# Designing a minibinder against pyrophosphatase PpaX

The target is pyrophosphatase PpaX from Listeria welshimeri serovar 6b.

Target sequence: MTGKITTLLFDLDGTLINTNELIIKTFQATLQEFLPDRVFTREDILPFIGPSLMETFREINPAHAEEMRVFYREYNLKHHDDLILEYEGVYEAIRVLYEEDYKLGIVSTKMYDTIMRGLKVTGLDKFFQVVIGLDQVSNAKPDPEGIEMALSLLNATKEEAIMIGDNYHDIEAGKNAETLTAGVAWAIKGPEHLAQFQPDFMLEKMSDLLAIVRDEE

Starting binder sequence: MEELFKKALELLKPYSQRFQNLIKNMLKEFFEKLKDKKSPKDITKTLQKDFLYEVLDYALFGGGQSGGKTSFSEKDVESFFEKFFDKINN

Structure prediction before any mutation:
């Protein structure tokens, strides 16, 4: 039963901000530096999103794996603020939700400090009342702990809340917390993959949330 | 894997709650990834070889593949791991 939704909880990376493009560009730079004679297409790089950097680099270039990790991290840190952008329409949708007094929170597997940096660079920080990072919970997604903590801090109930994300862990965490769930069609693995985990909604754009929460039926 | 996790919990007590949460979450995910694929001895060897790098990425740079610097100390991370590796080898 979808009662009145008052509370929206979001993953950050791959949902609000386009971290995947930053990751892809950082891999491209690292591979160009250490393996300039090999061609790595975007399709070749997509599987590198997720696994540990050392695991990936040991497989690609075991002799220089640690050097590649160091280069990757230095490049990523140097270019983070310049390359990180929110997805199209995200800022405006979040701003409208905030101005209409919806309760907004972040539940992410990133460290708190880094979540705040990404929010500040994109101008989204002023809209979120609660931010839950990996270092604030004993159990990461798909465990419901982070969602439950955010709801408690927002003084909201699970029946009033929706969890929005780009990864199956987000959908499962919402289900485990007994909230509504939404996947995003811009998820790197695609909306068909996310649909397998049966979110209640699939968003084609972030502004679709406005119709969902304004349901006056 | 329960024995290794228990040893980590004992060593974590003097550290900040943020650090404790980080290590707990990363150990849980590490063990989950390997529990049906490797023997306990192989899991211990993999921990000693790989896990420090993964934790350093999260603790110092805020995420496994993307982020920014955090307030965590590299010295604290390495000190914890020196004690942890010593404890799991004895």
């Amino acid at each position: 039963m979808t009662g009145k939704i008052t509370t929206l909880l979001f993953d950050l990376d791959g949902t609000l901000i386009n971290t995947n493009e930053l990751i892809i560009k950082t891999f491209q730079a690292t591979l160009q530096e250490f393996l300039p004679d090999r061609v790595f297409t975007r399709e070749d790089i997509l599987p590198f999103i997720g696994p540990s950097l050392m695991e990936t680099f040991r497989e690609i270039n075991p002799a220089h794996a640690e050097e590649m990790r160091v280069f990757y991290r230095e490049y990523n840190l140097k270019h983070h603020d310049d390359l990180i952008l929110e997805y199209e329409g995200v800022y405006e949708a979040i701003r409208v939700l905030y101005e209409e007094d919806y309760k907004l929170g972040i539940v992410s597997t990133k460290m708190y400090d880094t979540i705040m940096r990404g929010l500040k660079v994109t101008g989204l920080d002023k809209f979120f009342q609660v931010v839950i990072g990996l270092d604030q919970v004993s159990n990461a997604k798909p465990d419901p702990e982070g969602i439950e903590m955010a709801l408690s801090l927002l003084n909201a109930t699970k029946e009033e809340a929706i969890m929005i994300g780009d990864n199956y862990h987000d959908i499962e965490a919402g289900k485990n917390a007994e909230t509504l769930t939404a996947g995003v069609a811009w998820a790197i693995k695609g909306p068909e993959h996310l649909a397998q985990f049966q979110p209640d909604f699939m968003l084609e754009k972030m502004s679709d949330l406005l119709a969902i929460v304004r349901d006056e039926e | 894997m329960e024995e290794l996790f228990k040893k980590a919990l004992e060593l974590l007590k003097p550290y900040s709650q943020r650090f404790q949460n980080l290590i707990k979450n990363m150990l849980k995910e590490f063990f989950e990834k390997l529990k049906d694929k490797k023997s306990p001895k192989d899991i211990t060897k993999t921990l000693q070889k790989d896990f420090l790098y993964e934790v350093l990425d999260y603790a110092l740079f805020g995420g496994g593949q993307s982020g920014g610097k955090t307030s965590f100390s590299e010295k604290d991370v390495e000190s914890f791991f020196e004690k942890f590796f010593d404890k799991i080898n004895n």

Every structure and every effect on binding described here comes from computation, not experiment.

## 1. Binder positions 65 and 66

Is binding impaired by Gln65 to Ser with Ser66 to Glu?

Result: Yes, it is predicted to weaken, so the starting design remains the baseline, our best so far. Gln65 reaches from a binder loop to the target's Ile23, Ile49 and Gly50 and hydrogen-bonds to the backbone there. The shorter Ser loses most of this. Glu66 gains a salt bridge with target Lys110 but sits near the like-charged Asp13. Either substitution could be responsible.

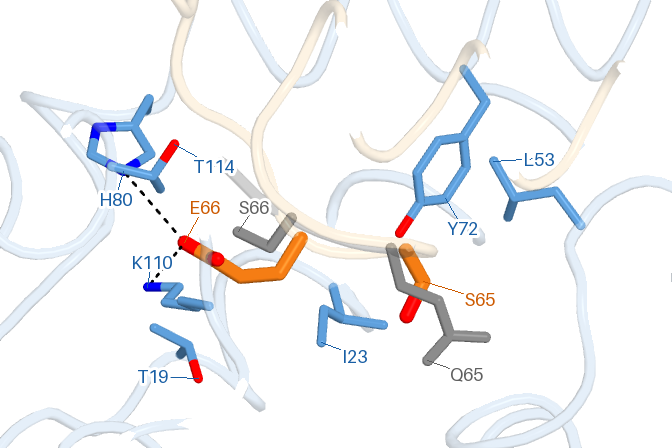
Gln65 to Ser and Ser66 to Glu near target Ile23 and Lys110, with old side chains gray, new ones orange and target residues blue. Dashes in these pictures mark polar contacts in a single prediction; some don't hold up in repeat predictions, and the text doesn't count them.

## 2. Binder positions 18 and 49

Would a colleague be right that Arg18 to Asn with Lys49 to Ser binds more poorly?

Result: Yes, predicted binding is far weaker, and the pair is dropped. In the baseline, Arg18 on helix 2 forms salt bridges with target Asp113 and Asp135, while Lys49 on helix 3 lies against target Arg58. Losing those bridges may matter, but the variant cannot be placed reliably, so its contacts are unknown.

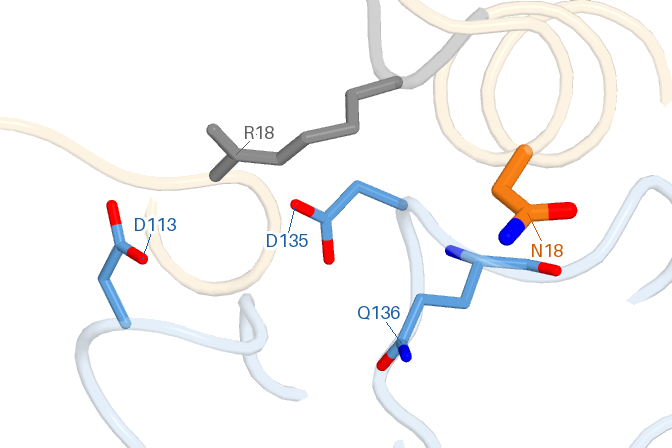
Arg18 to Asn near target Asp113 and Asp135, with the variant laid onto the earlier pose.

## 3. Binder positions 21 and 61

Should we prioritize Asn21 to Gly with Phe61 to Ile?

Result: There is no particular reason to, as predicted binding is unchanged. The baseline stays. Gly21 gives up a hydrogen bond to the backbone of target Asp135, while Ile61 rests against target Arg73 and Leu77 as Phe did. Neither original side chain seems essential, unless the effects cancel.

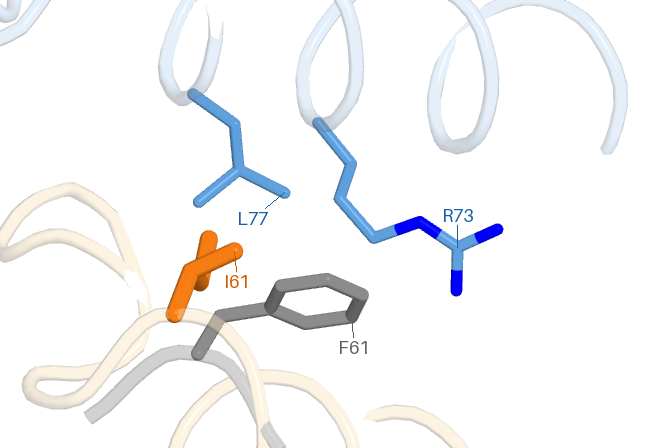
Phe61 to Ile beside target Arg73 and Leu77.

## 4. Binder position 25

Is the Asn25 to Thr variant predicted to bind more strongly?

Result: No, it appears comparable and is not kept. Asn25 on helix 2 hydrogen-bonds to the backbone of target Leu134, Val137, Asn139 and Ala140. Thr bonds to Val137 and Ser138 instead and packs against Ala140, suggesting that another small polar residue can serve.

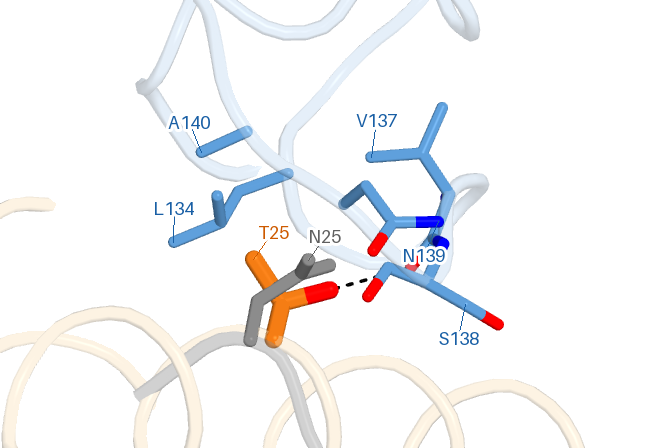
Asn25 to Thr among target Leu134 and Val137 through Ala140.

## 5. Binder positions 16 and 67

Might Ser16 to Asp with Gly67 to Lys be expected to bind more poorly?

Result: No, binding should be similar, and the baseline stands. Neither residue at 16 makes lasting target contact. Lys67 loses glycine's backbone hydrogen bond to target Asn76 and only grazes Arg117. Binder Gly62 also loses its bond to target Met111, so the loop seems to tolerate some rearrangement.

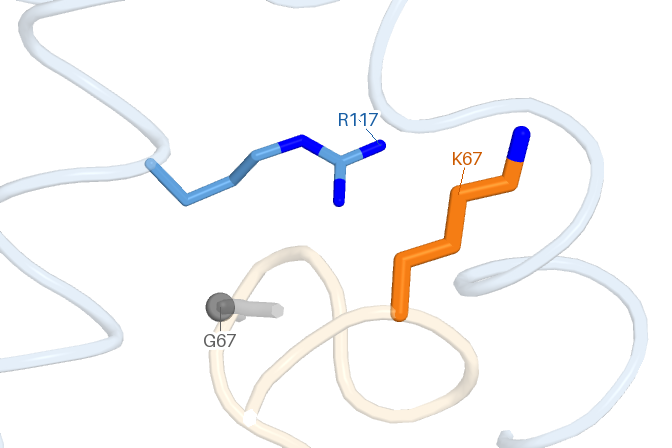
Gly67 to Lys near target Arg117, with the old binder laid onto the new pose.

## 6. Binder position 21

What does Asn21 to Leu do to binding?

Result: It impairs predicted binding and is dropped. Leu loses the hydrogen bond to the backbone of target Asp135 and lies along Asp135 through Ser138. The Gly variant lost that bond without evident cost, so the likelier problem is a bulky, nonpolar side chain against a mostly polar surface.

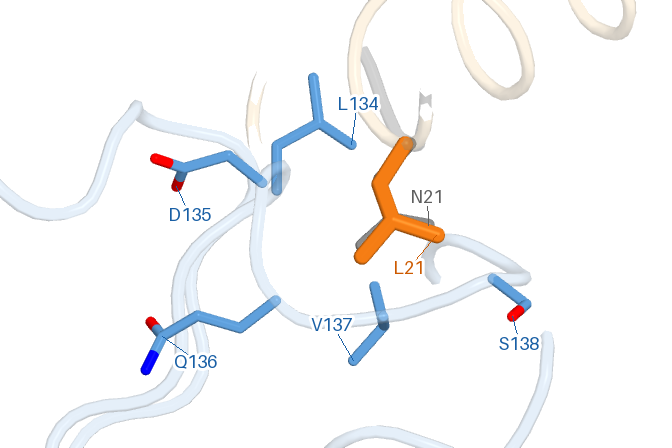
Asn21 to Leu alongside target Leu134 through Ser138.

## 7. Binder positions 54 and 68

Is binding impaired by Glu54 to Asp with Gly68 to Ala?

Result: Not at all. Predicted binding is enhanced, and this becomes the baseline. On helix 3, Glu54 merely touches target Ser52, whereas the shorter Asp hydrogen-bonds to it. In the loop, Ala68 keeps the backbone bond to target Thr114 and adds packing against His80 and Arg117. Binder Ser66 also gains a hydrogen bond to target Lys110. Either substitution, or both, may supply the gain.

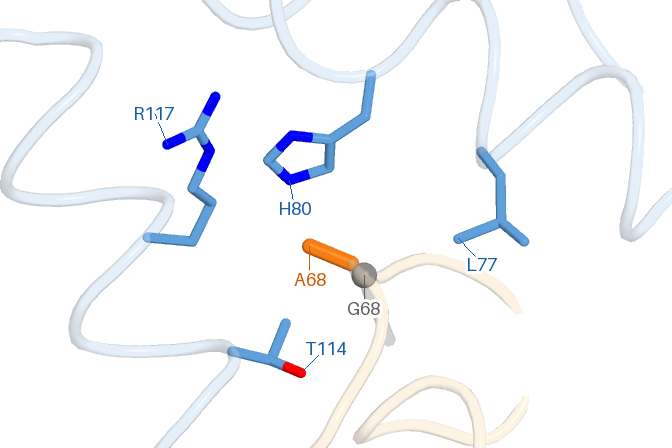
Gly68 to Ala near target His80, Thr114 and Arg117.

## 8. Binder positions 65 and 69

Is it true that Gln65 to Tyr with Lys69 to Glu binds more poorly?

Result: No, predicted binding is comparable, and neither is carried forward. Tyr65 keeps Gln's packing, reaches target Phe27 as well, and still hydrogen-bonds to the backbone of Gly50 and Pro51. Position 69 only brushes the target with either charge. An aromatic ring apparently fits at 65, with no net benefit in this pairing.

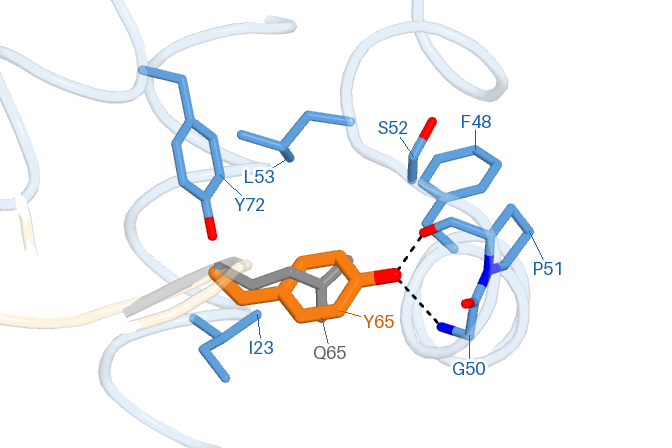
Gln65 to Tyr among target Ile23, Gly50, Pro51 and Leu53.

## 9. Binder position 17

Does Gln17 to Ala deserve priority?

Result: Not particularly. Predicted binding is unchanged, as is the baseline. Both residues make only glancing contact with target Asp135, so this helix 2 side chain probably contributes little.

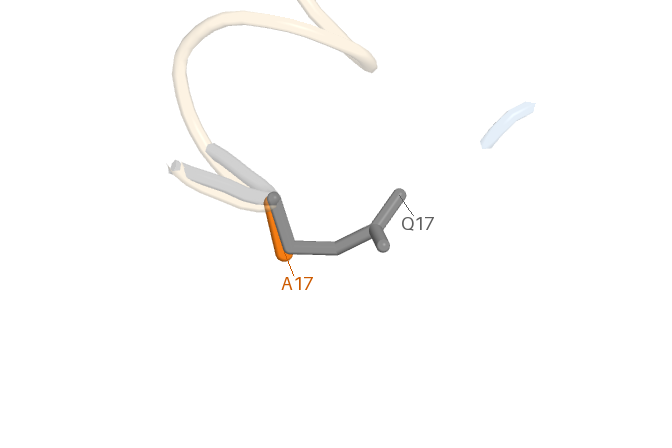
Gln17 to Ala, with no target residue close enough to be drawn.

## 10. Binder position 62

Is the Gly62 to Asp variant predicted to bind more strongly?

Result: No, it appears weaker and is dropped. Asp gains a salt bridge with target Lys110 and packs against Thr114, but loses glycine's backbone hydrogen bond to Met111. Variant 5 tolerated losing that bond, so the contacts leave the result partly unexplained. The loop may need glycine's small size or flexibility here.

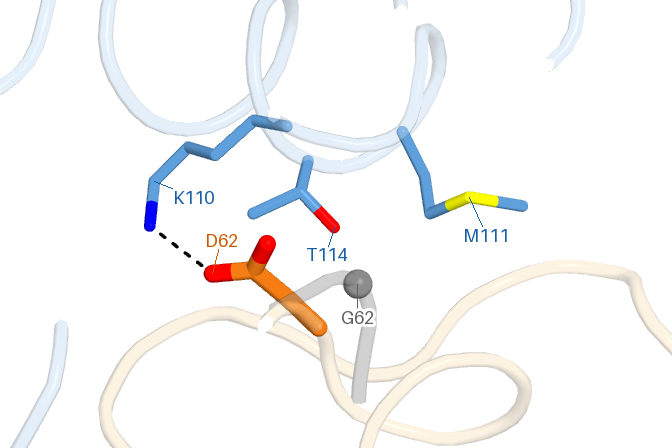
Gly62 to Asp beside target Lys110, Met111 and Thr114.

## 11. Binder position 18

Might Arg18 to Leu be expected to bind more poorly?

Result: Yes, poorer binding is expected, and Arg stays. Leu still touches target Asp135 but cannot form salt bridges with it or Asp113. This lone substitution suggests that the acidic patch needs a charged partner.

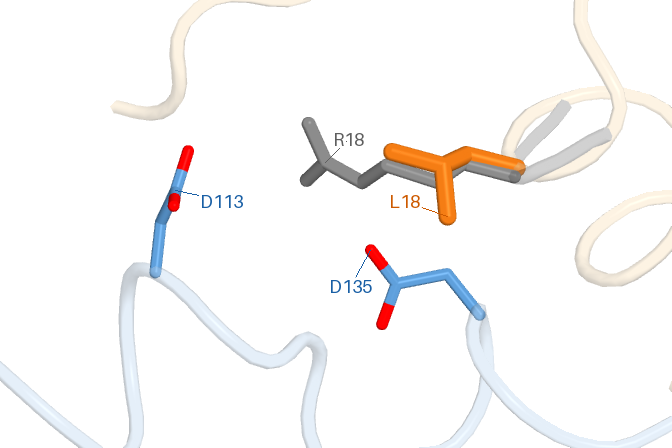
Arg18 to Leu facing target Asp113 and Asp135.

## 12. Binder position 56

What does Leu56 to Gln do to binding?

Result: It leaves predicted binding unchanged and is not kept. Leu56 on helix 3 hardly reaches target Arg69, while Gln hydrogen-bonds to it. A bond at the interface's edge may gain little over the bonds to water it replaces.

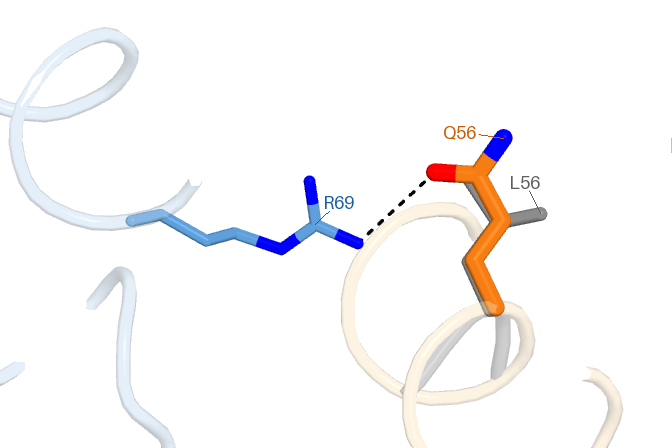
Leu56 to Gln beside target Arg69.

## 13. Binder position 65

Is binding impaired by Gln65 to Leu?

Result: Not at all. Predicted binding improves, making this the new baseline. Leu gives up hydrogen bonds to the backbone of target Phe48, Gly50 and Pro51, but keeps the packing against Ile23, Ile49 and Leu53 and the backbone bond to Tyr72. These greasy neighbors probably suit a nonpolar side chain better than an amide that must shed water. Salt bridges also appear from binder Lys33 and Lys49 to target Glu55 and Glu66, though both occur in unimproved variants too.

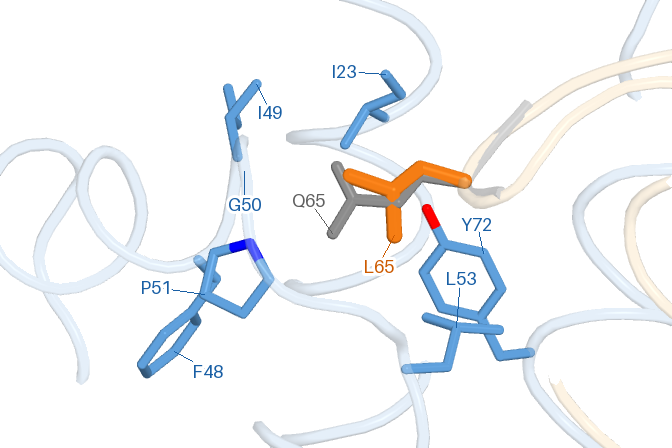
Gln65 to Leu among target Ile23, Ile49 and Leu53.

## 14. Binder positions 50 and 65

Would a colleague be right that Asp50 to Asn with Leu65 to Gly binds more poorly?

Result: Yes, predicted binding falls, and the baseline holds. Asn50 turns a salt bridge with target Arg58 into a hydrogen bond. Gly65 keeps the backbone bond to target Tyr72 but abandons Ile23, Ile49 and Leu53. Both losses are plausible causes.

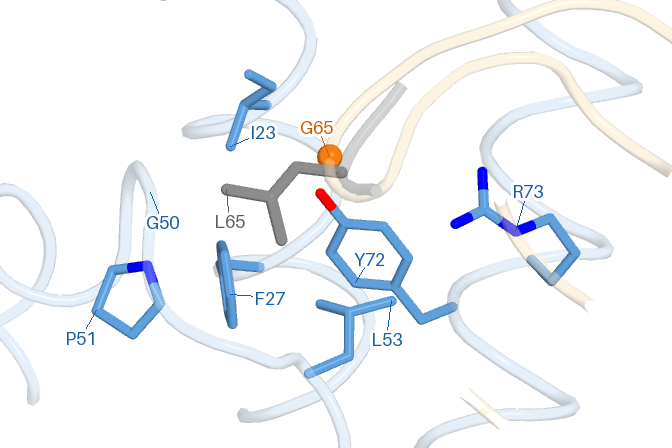
Leu65 to Gly near target Ile23, Leu53 and Tyr72.

## 15. Binder positions 18 and 65

Should we prioritize Arg18 to Lys with Leu65 to Phe?

Result: No, predicted binding falls, so both are set aside. Despite its positive charge, Lys18 fails to keep the salt bridge with target Asp135, perhaps because it lacks arginine's reach. Phe65 retains Leu's contacts and adds target Phe27 and Gly50. Its own effect cannot be separated from the change at 18.

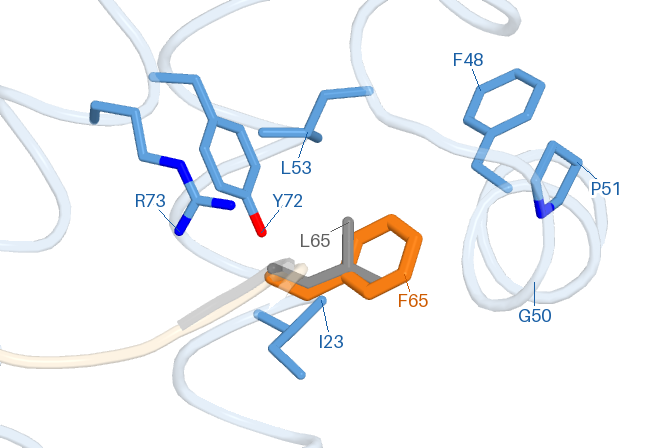
Leu65 to Phe among target Ile23, Gly50 and Leu53.

## 16. Binder positions 53 and 61

Is Tyr53 to Glu with Phe61 to Trp predicted to bind more strongly?

Result: No, it appears far weaker and is dropped. Tyr53 on helix 3 lies against target Met54, Glu66 and Arg69 and hydrogen-bonds to Glu66. Glu loses all this and brings a negative charge near Glu66. Trp61 keeps contact with target Arg73 and adds Leu77. The contacts point toward position 53, although Trp's bulk could also contribute.

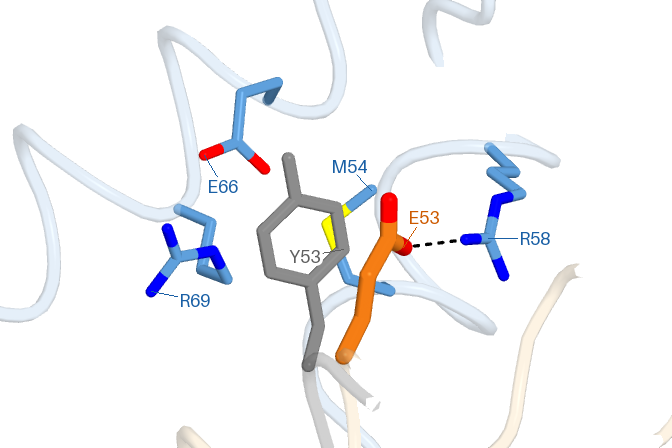
Tyr53 to Glu near target Met54, Glu66 and Arg69.

## What this target wants from a binder

The best design is variant 13, carrying Glu54 to Asp, Gly68 to Ala and Gln65 to Leu. It is predicted to bind far better than the starting design, with a confidently modelled interface.

Final binder sequence: MEELFKKALELLKPYSQRFQNLIKNMLKEFFEKLKDKKSPKDITKTLQKDFLYDVLDYALFGGGLSGAKTSFSEKDVESFFEKFFDKINN

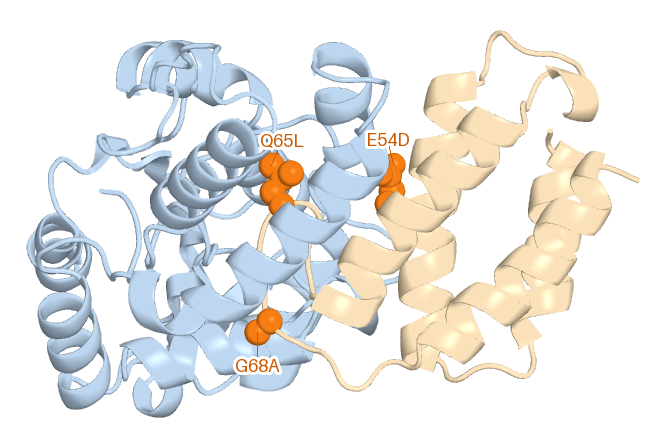
The final complex, with the target pale blue, the binder pale orange and side chains that differ from the start as orange spheres.

On binder helix 2, the predictions favor Arg18 against target Asp135, and small polar residues at 21 and 25 along the neighboring target backbone.

On helix 3, they favor keeping Tyr53 against target Met54, Glu66 and Arg69, and Asp50 opposite target Arg58, though neither was changed alone. Binder Asp57 forms salt bridges with target Arg69 and Arg73 but was never varied.

In the loop, they favor Gly62 and a medium-sized hydrophobic residue, Leu, at 65 against target Ile23, Ile49 and Leu53. Ala68 in the loop and Asp54 on helix 3 are favored as a pair.

The predictions argue against Leu at 18 or 21 and Asp at 62. Paired substitutions also caution against a tiny residue at 65 or an acid at 53. An added polar contact is not enough by itself, since both variants that gained a salt bridge to target Lys110 are predicted to bind more weakly.